The target is a bacterial DUF7660 domain-containing protein, and the sequence shown may cover just one domain of it. Its binding site is mostly helical, with a short loop at the end of the chain, and mixes aromatic and aliphatic side chains with polar and charged ones. The binder is a nanobody.

Target sequence: MDLHEQINLVDSNKKLAEFVEALQNDLLSNPEDWENTRLDLFLEAMAAWVHSMENVYKNTGGEFPNQPSWKMIADILYAAKGYE

Starting nanobody: QVQLQESGGGLVQPGGSLRLSCAASGFKLEFHIMSWVRQAPGEGREWVSAIIVFGDNTYYADSVKGRFTIARDNVKNTLYLLMDSLKSDDTAVYYCARDQYSRSGYSQAYIWGQGTQVTVSS

Predicted complex (target, then binder):
Amino acid sequence: MDLHEQINLVDSNKKLAEFVEALQNDLLSNPEDWENTRLDLFLEAMAAWVHSMENVYKNTGGEFPNQPSWKMIADILYAAKGYE
Amino acid sequence: QVQLQESGGGLVQPGGSLRLSCAASGFKLEFHIMSWVRQAPGEGREWVSAIIVFGDNTYYADSVKGRFTIARDNVKNTLYLLMDSLKSDDTAVYYCARDQYSRSGYSQAYIWGQGTQVTVSS
């Protein structure tokens, strides 16, 4: 199952752990597809994406969720792969 | 260099359909929050739609819900806006926009394309 399909199924801690393992395997198998292969760059990208994610709610009038869902955590981790 | 280029605008009759495209270069759009924003003559900008990563994280302005669909093709690195049931009120220049993170902790900037004109005339 590719990451695109698997990420939409992440609704529990077990599914998140499986997604993180799949993300690790993707790095090992396809490192050329990753922008952020060093840990410091990955964490920087993650922080930047987390800062930015609220803007869509502000611009469209939606409410930003109080609590992250399991899916939201998976989204953050996936975005950190290639966010610059 | 990060660039966005819109295309697919044109003249269409009310009730018609158009597909707008936004070709991205210098980054992979699948990892960014992407938006469509429109501006009619003499009006402010209206944030029409946005897509985050995957799944249920798409947003639409009430004025376009049920008529417009945001989509992306990660292989072509292209964002789309599929517009159906067009009305004269949809006449505007349509821009795609990417968020731009600032390390100073305040991201108020966006990277914009040049825009594509959509004209719906009766």
């Amino acid at each position: 199952m590719d990451l695109h399909e698997q990420i939409n199924l992440v609704d529990s801690n077990k599914k998140l752990a499986e997604f993180v393992e799949a993300l690790q395997n993707d790095l090992l198998s396809n490192p050329e597809d990753w922008e952020n292969t060093r840990l410091d760059l990955f964490l920087e990208a993650m922080a930047a994406w987390v800062h930015s994610m609220e803007n869509v709610y502000k611009n469209t009038g939606g409410e930003f969720p109080n609590q992250p869902s399991w899916k939201m955590i998976a989204d953050i981790l996936y975005a950190a792969k290639g966010y610059e | 260099q990060v660039q966005l280029q819109e295309s697919g605008g044109g003249l269409v009759q009310p009730g018609g359909s158009l597909r707008l495209s936004c070709a991205a270069s210098g980054f992979k759009l699948e990892f960014h929050i992407m938006s469509w924003v429109r501006q009619a003559p003499g009006e402010g900008r209206e944030w029409v739609s946005a897509i985050i990563v995957f799944g249920d994280n798409t947003y639409y302005a009430d004025s376009v819900k049920g008529r417009f669909t945001i989509a992306r093709d990660n292989v072509k690195n292209t964002l789309y806006l599929l517009m159906d049931s067009l009305k004269s009120d949809d006449t505007a220049v349509y821009y795609c926009a990417r968020d731009q993170y600032s390390r100073s902790g305040y991201s108020q900037a966006y990277i914009w394309g040049q825009g594509t004109q959509v004209t719906v005339s009766s």

All structures and binding effects described here are computed predictions, not measurements. Residues are numbered sequentially along each chain, not by an antibody scheme.

In the starting model, F31 of CDR1 lies against target Y78, A79, K81 and G82. Binder I33, I52 and Y59 gather around target V56, while F54 of CDR2 reaches target H4, I7 and Y78. In CDR3, Y101 rests on target A48 and H51. Each mutant is built on, and compared with, the best design so far, called the template.

F54G, in CDR2, is predicted to be helpful. The phenylalanine packs against target H4, I7 and Y78 and makes a backbone hydrogen bond to target K71, whereas glycine only grazes the surface. Nearby, binder N57 gains a hydrogen bond to target K71 and binder V53 meets target A79, though binder F31 and I33 lose some contacts. Removing a ring usually costs packing, so the benefit may come from letting the loop settle differently. This mutant becomes the template.

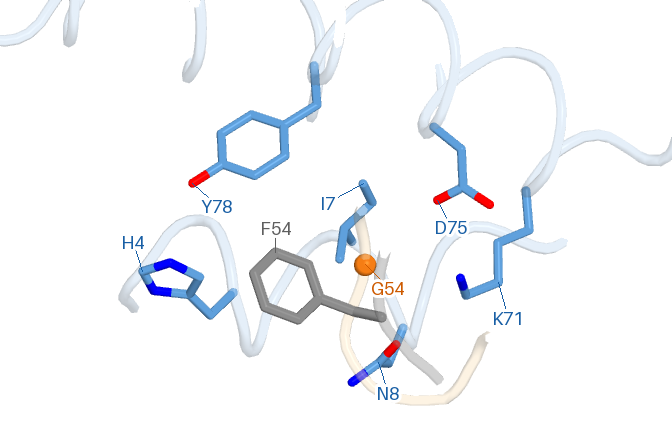
F54G beside target H4, I7, K71 and Y78, with the old side chain gray, the new residue orange and the target's residues blue. These views use one predicted model apiece and draw its polar contacts as dashes; the text follows the consensus of the predictions, so the two can differ.

F31L/I52L, spanning CDR1 and CDR2, is predicted to be very harmful. In the template, F31 covers target Y78, K81 and G82, and I52 sits against target W49 and V56. The mutant cannot be placed reliably on the target, so its contacts are unknown. Both mutations preserve hydrophobicity, which suggests that shape matters at one or both positions.

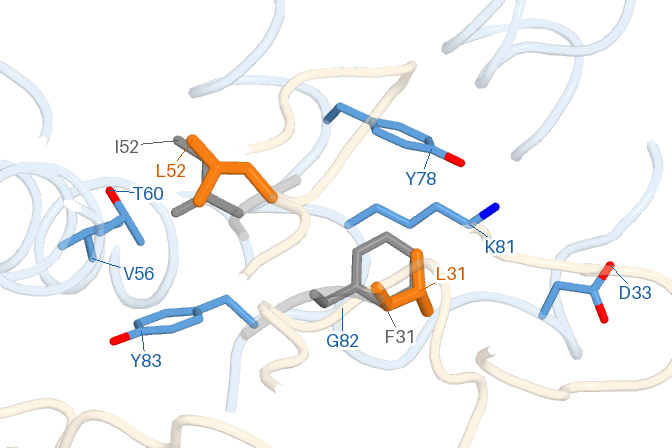
F31L/I52L, with target residues including V56, Y78, K81 and G82.

The prediction for H32R/G55T is that it is harmful. In CDR1, histidine touches target Y83 and E84, but arginine keeps only Y83, despite a charge that could complement the glutamate. In CDR2, threonine trades the glycine's backbone hydrogen bond to target N8 for packing on target I7 and D75. Binder V53 also loses contact with target W49, Y78 and A79. Either mutation could be responsible, and neither is kept.

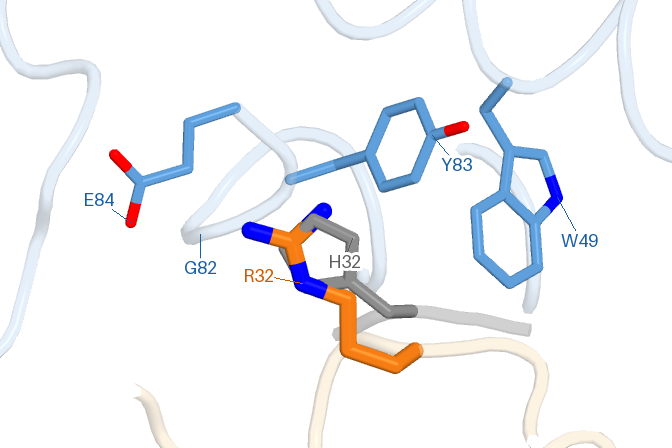
H32R near target W49, G82, Y83 and E84.

G55S/D56G, at adjacent CDR2 positions, is predicted to be helpful. Serine retains the backbone hydrogen bond to target N8, adds packing on target I7 and forms a hydrogen bond to target D75. A small hydroxyl group seems well suited to that carboxylate. Binder D56 only brushes target N8, and its replacement makes no lasting contact, although removing a negative charge from a loop near target D75 might also contribute. Both mutations enter the template.

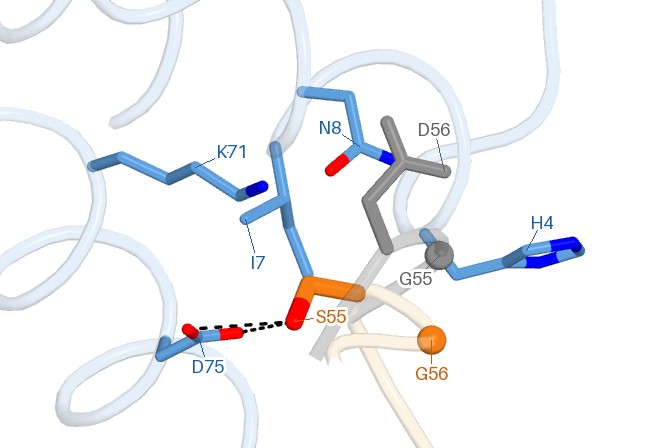
G55S/D56G with target I7, N8, K71 and D75.

In CDR1, G26S is predicted to be harmless, with no real change either way. Glycine and serine both lie at the edge of contact with target E84, so the added hydroxyl appears to find no partner. The template keeps its glycine.

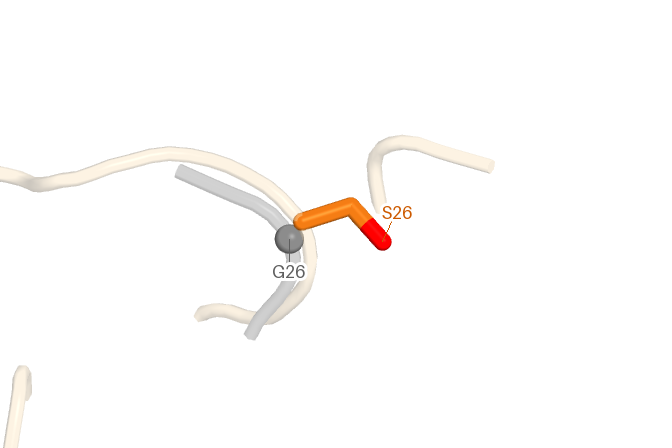
G26S, with no target residue near enough to be drawn.

Y59A/Y110F also comes out as harmless in the prediction. Y59, in CDR2, packs on target V56, Y57 and T60 and hydrogen-bonds to target Y57, while alanine retains only the V56 contact. Its neighbors may compensate: binder A50 now touches target V56, and binder N57 switches its hydrogen bond from target K71 to target Y57. In CDR3, position 110 is in marginal contact with target N59 with or without its hydroxyl. With no gain, the pair is left behind.

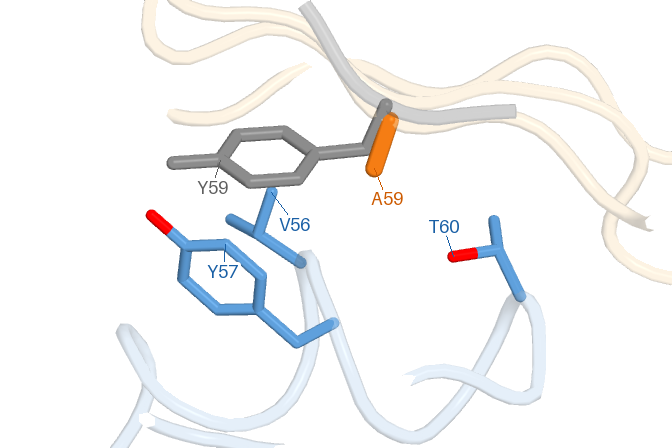
Y59A opposite target V56, Y57 and T60.

G26E is expected to be harmless, leaving binding about the same. Like the glycine it replaces, the glutamate scarcely reaches target E84, probably staying too distant for the like charges to matter. The template is unchanged.

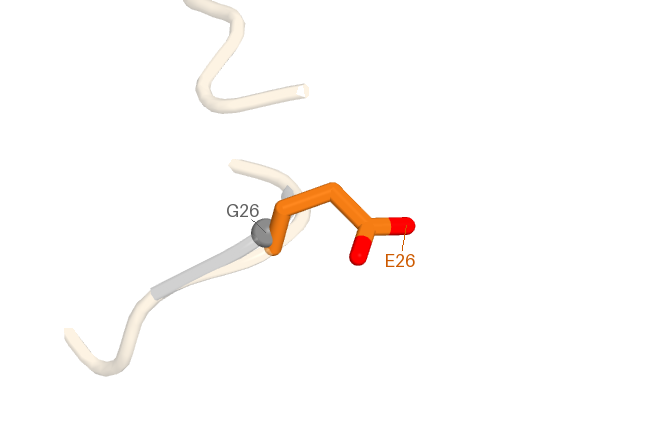
G26E, with no target residue within drawing distance.

S55H/Q108T is predicted to be harmful. Histidine keeps the backbone hydrogen bond to target N8 and packs against that residue, but gives up the serine's contacts with target I7 and D75. In CDR3, the glutamine's packing on target N55 gives way to threonine hydrogen bonds with target S52 and N55. These bonds, and new contacts from binder V53 and N57, apparently fail to cover the loss.

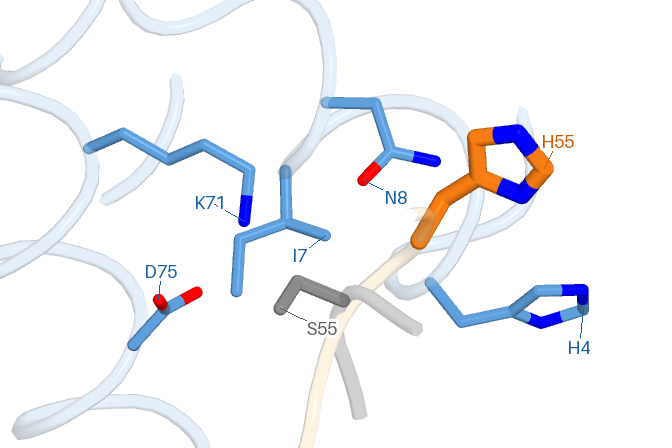
S55H from the double mutant, near target I7, N8 and D75.

On its own, S55H is predicted to be very harmful. The histidine packs on target N8, but the hydrogen bonds to target N8 and D75 and the packing on target I7 all disappear. The ring is probably too large to sit where serine does. Comparison with the double mutant suggests that Q108T softens the damage, though it does not show whether Q108T would help alone.

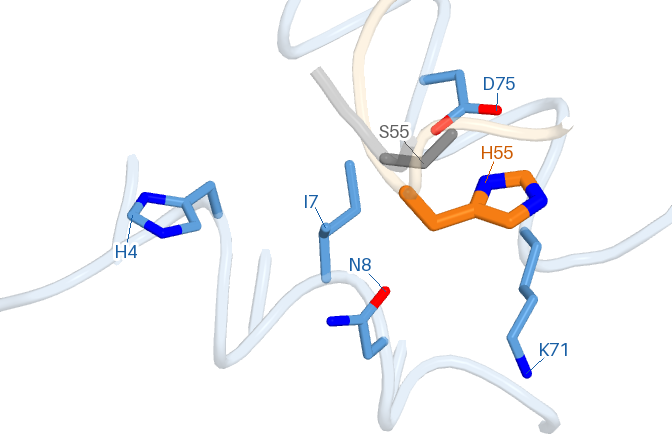
S55H as a single mutation, among target H4, I7, N8, K71 and D75.

N57S/G105S is predicted to be helpful. At CDR2 position 57, serine makes a hydrogen bond to target K71, just as asparagine does. At CDR3 position 105, neither residue has a stable contact with the target. The contacts do not explain the improvement, and neither mutation can take the credit alone. Both are carried into the new template.

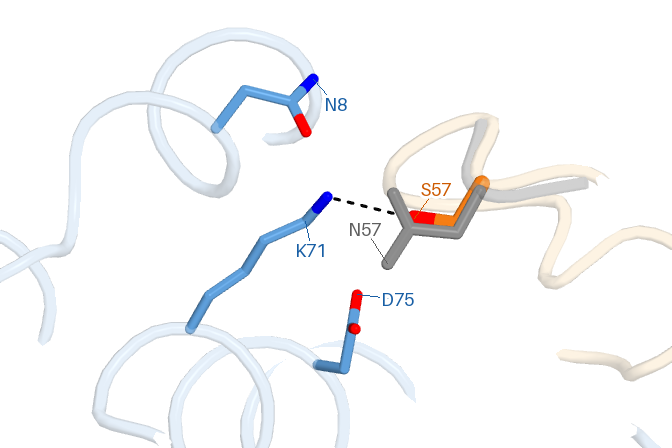
N57S beside target N8, K71 and D75.

For I52K, the predicted effect is very harmful. This CDR2 isoleucine lies against target W49 and V56, and lysine keeps only V56. Binder I33 also loses target S52 and M53, and binder S55 loses target I7. A likely reading is that lysine fits this hydrophobic patch poorly, in shape as well as charge, and disturbs the packing around it.

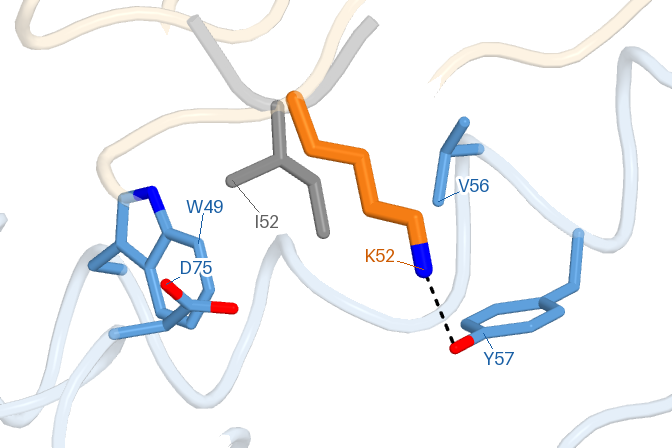
I52K facing target W49, V56, Y57 and D75.

S57W/R98K is likewise predicted to be very harmful. Tryptophan gives up the serine's hydrogen bond to target K71 and, for all its size, only skims target Y57 and K71. At the base of CDR3, lysine loses the arginine's faint contact with target E84. The missing hydrogen bond is the more obvious loss, but an effect of R98K on loop shape cannot be excluded.

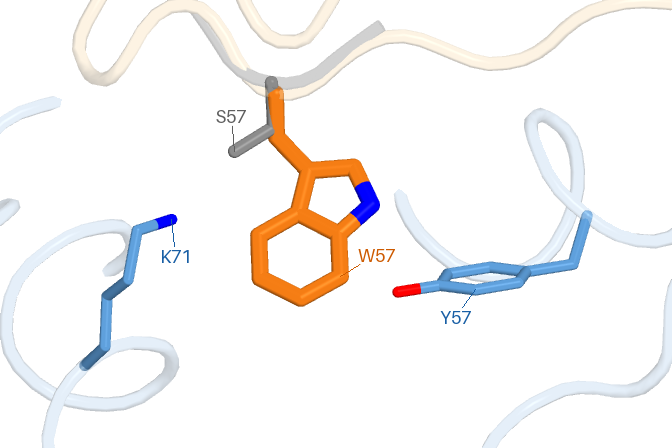
S57W next to target Y57 and K71.

Combining two mutations as H32M/I52L gives a very harmful predicted result. Methionine keeps the histidine's contact with target Y83 and adds target E84. Leucine, like lysine before it, holds target V56 but loses target W49. Further along CDR2, S55 loses target I7 and N8, and S57 loses its bond to target K71. Although I52L is not isolated here, the pattern suggests that isoleucine's branching helps seat the loop.

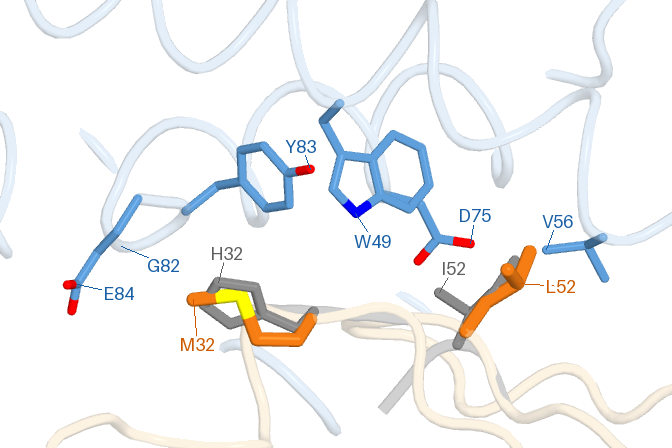
H32M/I52L with target W49, V56, Y83 and E84.

F31L/S55L is predicted to be very harmful. Leucine at binder position 31 still touches target K81 and G82, but no longer reaches target Y78 and A79 as the aromatic ring does. Leucine at position 55 packs on target D75 and Y78 in place of the serine's contacts, putting a nonpolar group beside a carboxylate that had a hydrogen-bond partner. Binder I33 and S57 lose contacts too. Both mutations offer plausible causes.

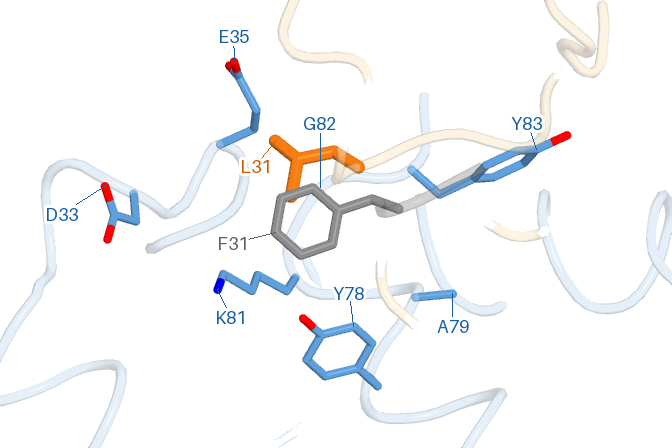
F31L near target Y78, A79, K81 and G82.

In CDR3, Y101S/R103F is predicted to be harmful. Serine preserves the backbone hydrogen bond to target Y83 but loses the tyrosine's packing on target A48 and H51. Phenylalanine removes the arginine's salt bridge with target E44 and finds no steady contact of its own. Hydrogen bonds from binder Q100 and Q108 also go, so the cost may be spread across the loop.

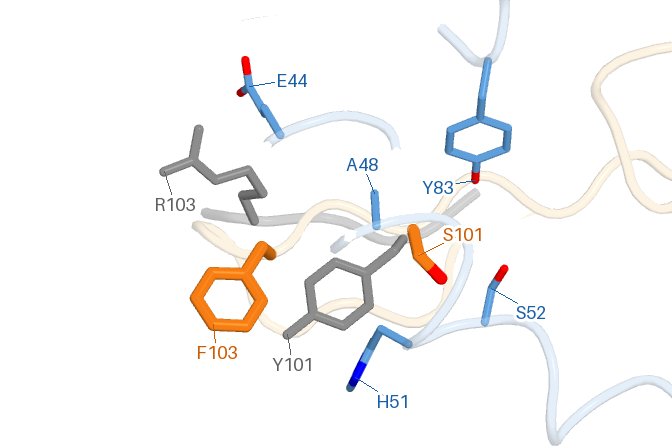
Y101S/R103F with target E44, A48, H51 and Y83.

G54D/R103I is computed to be very harmful. Where glycine lightly touches target H4, I7 and Y78, aspartate presses on Y78, bringing a charge against an aromatic side chain and reducing backbone freedom. Isoleucine finds packing on target A47 and A48 but forfeits the salt bridge to target E44. Either exchange could account for the result.

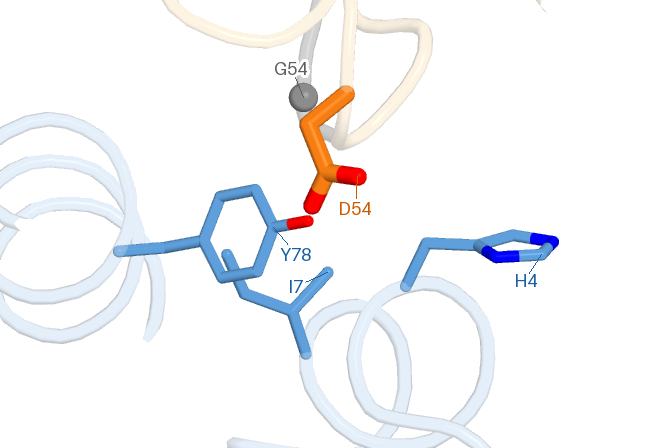
G54D beside target H4, I7 and Y78.

F27H/S55T is predicted to be very harmful. Position 27, in CDR1, has only a glancing contact with target E84 before and after. Threonine at position 55 keeps the packing on target I7 and the backbone bond to target N8, but lacks the hydrogen bond to target D75. Its extra methyl may turn the hydroxyl away. F27H could also disturb the internal packing of CDR1, which target contacts would not reveal.

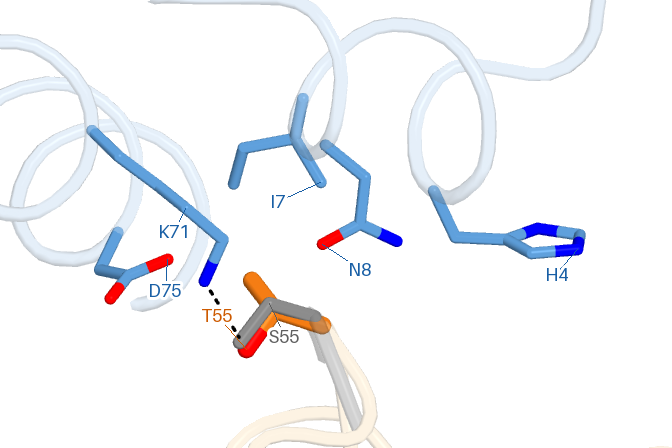
S55T among target I7, N8, K71 and D75.

G26R is predicted to be harmless but brings no advantage. The glycine's slight contact with target E84 disappears, and arginine forms no salt bridge in its place. Since serine, glutamate and arginine all make little difference here, this position probably lies outside the working interface. The template stays as it is.

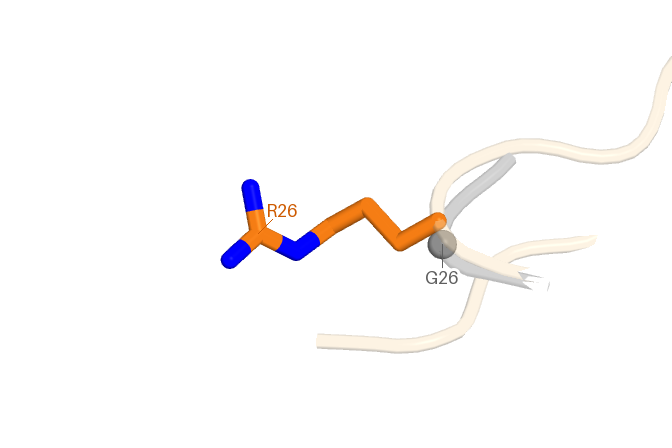
G26R, with no target residue close enough to appear.

The best design overall carries F54G/G55S/D56G/N57S/G105S. It is predicted to be far better than the starting nanobody, and its interface is modelled with confidence.

Final nanobody: QVQLQESGGGLVQPGGSLRLSCAASGFKLEFHIMSWVRQAPGEGREWVSAIIVGSGSTYYADSVKGRFTIARDNVKNTLYLLMDSLKSDDTAVYYCARDQYSRSSYSQAYIWGQGTQVTVSS

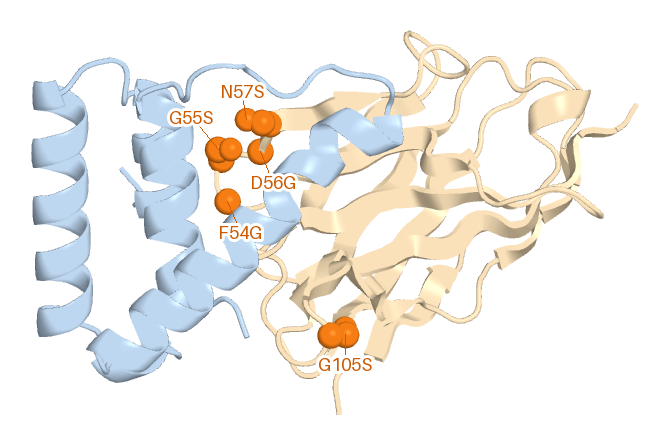
The whole final complex, with the target pale blue, the binder pale orange and the side chains that differ from the start shown as orange spheres.

Against this target, the predictions favor small residues across binder positions 54 to 57: glycine at 54 and 56, serine at 55 to engage target I7, N8 and D75, and serine at 57 to hydrogen-bond with target K71. Beside this stretch, they favor hydrophobic side chains of a particular shape, with isoleucine at 52 against target W49 and V56 and, judging from double mutants, phenylalanine at 31 over target Y78, A79, K81 and G82. Binder I33 shares the target W49 and V56 patch, though it is never varied. In CDR3, paired mutations support keeping the tyrosine at 101 on target A48 and H51, and the arginine at 103 opposite target E44.

The predictions argue against bulky residues at binder positions 54, 55 and 57, and against a positive charge at 52. They also call for caution with conservative-looking swaps, since every mutant with leucine at 31 or 52, or threonine at 55, fares worse. Binder position 26 tolerates varied side chains, and Y59A/Y110F is tolerated as a pair, but neither offers a predicted gain.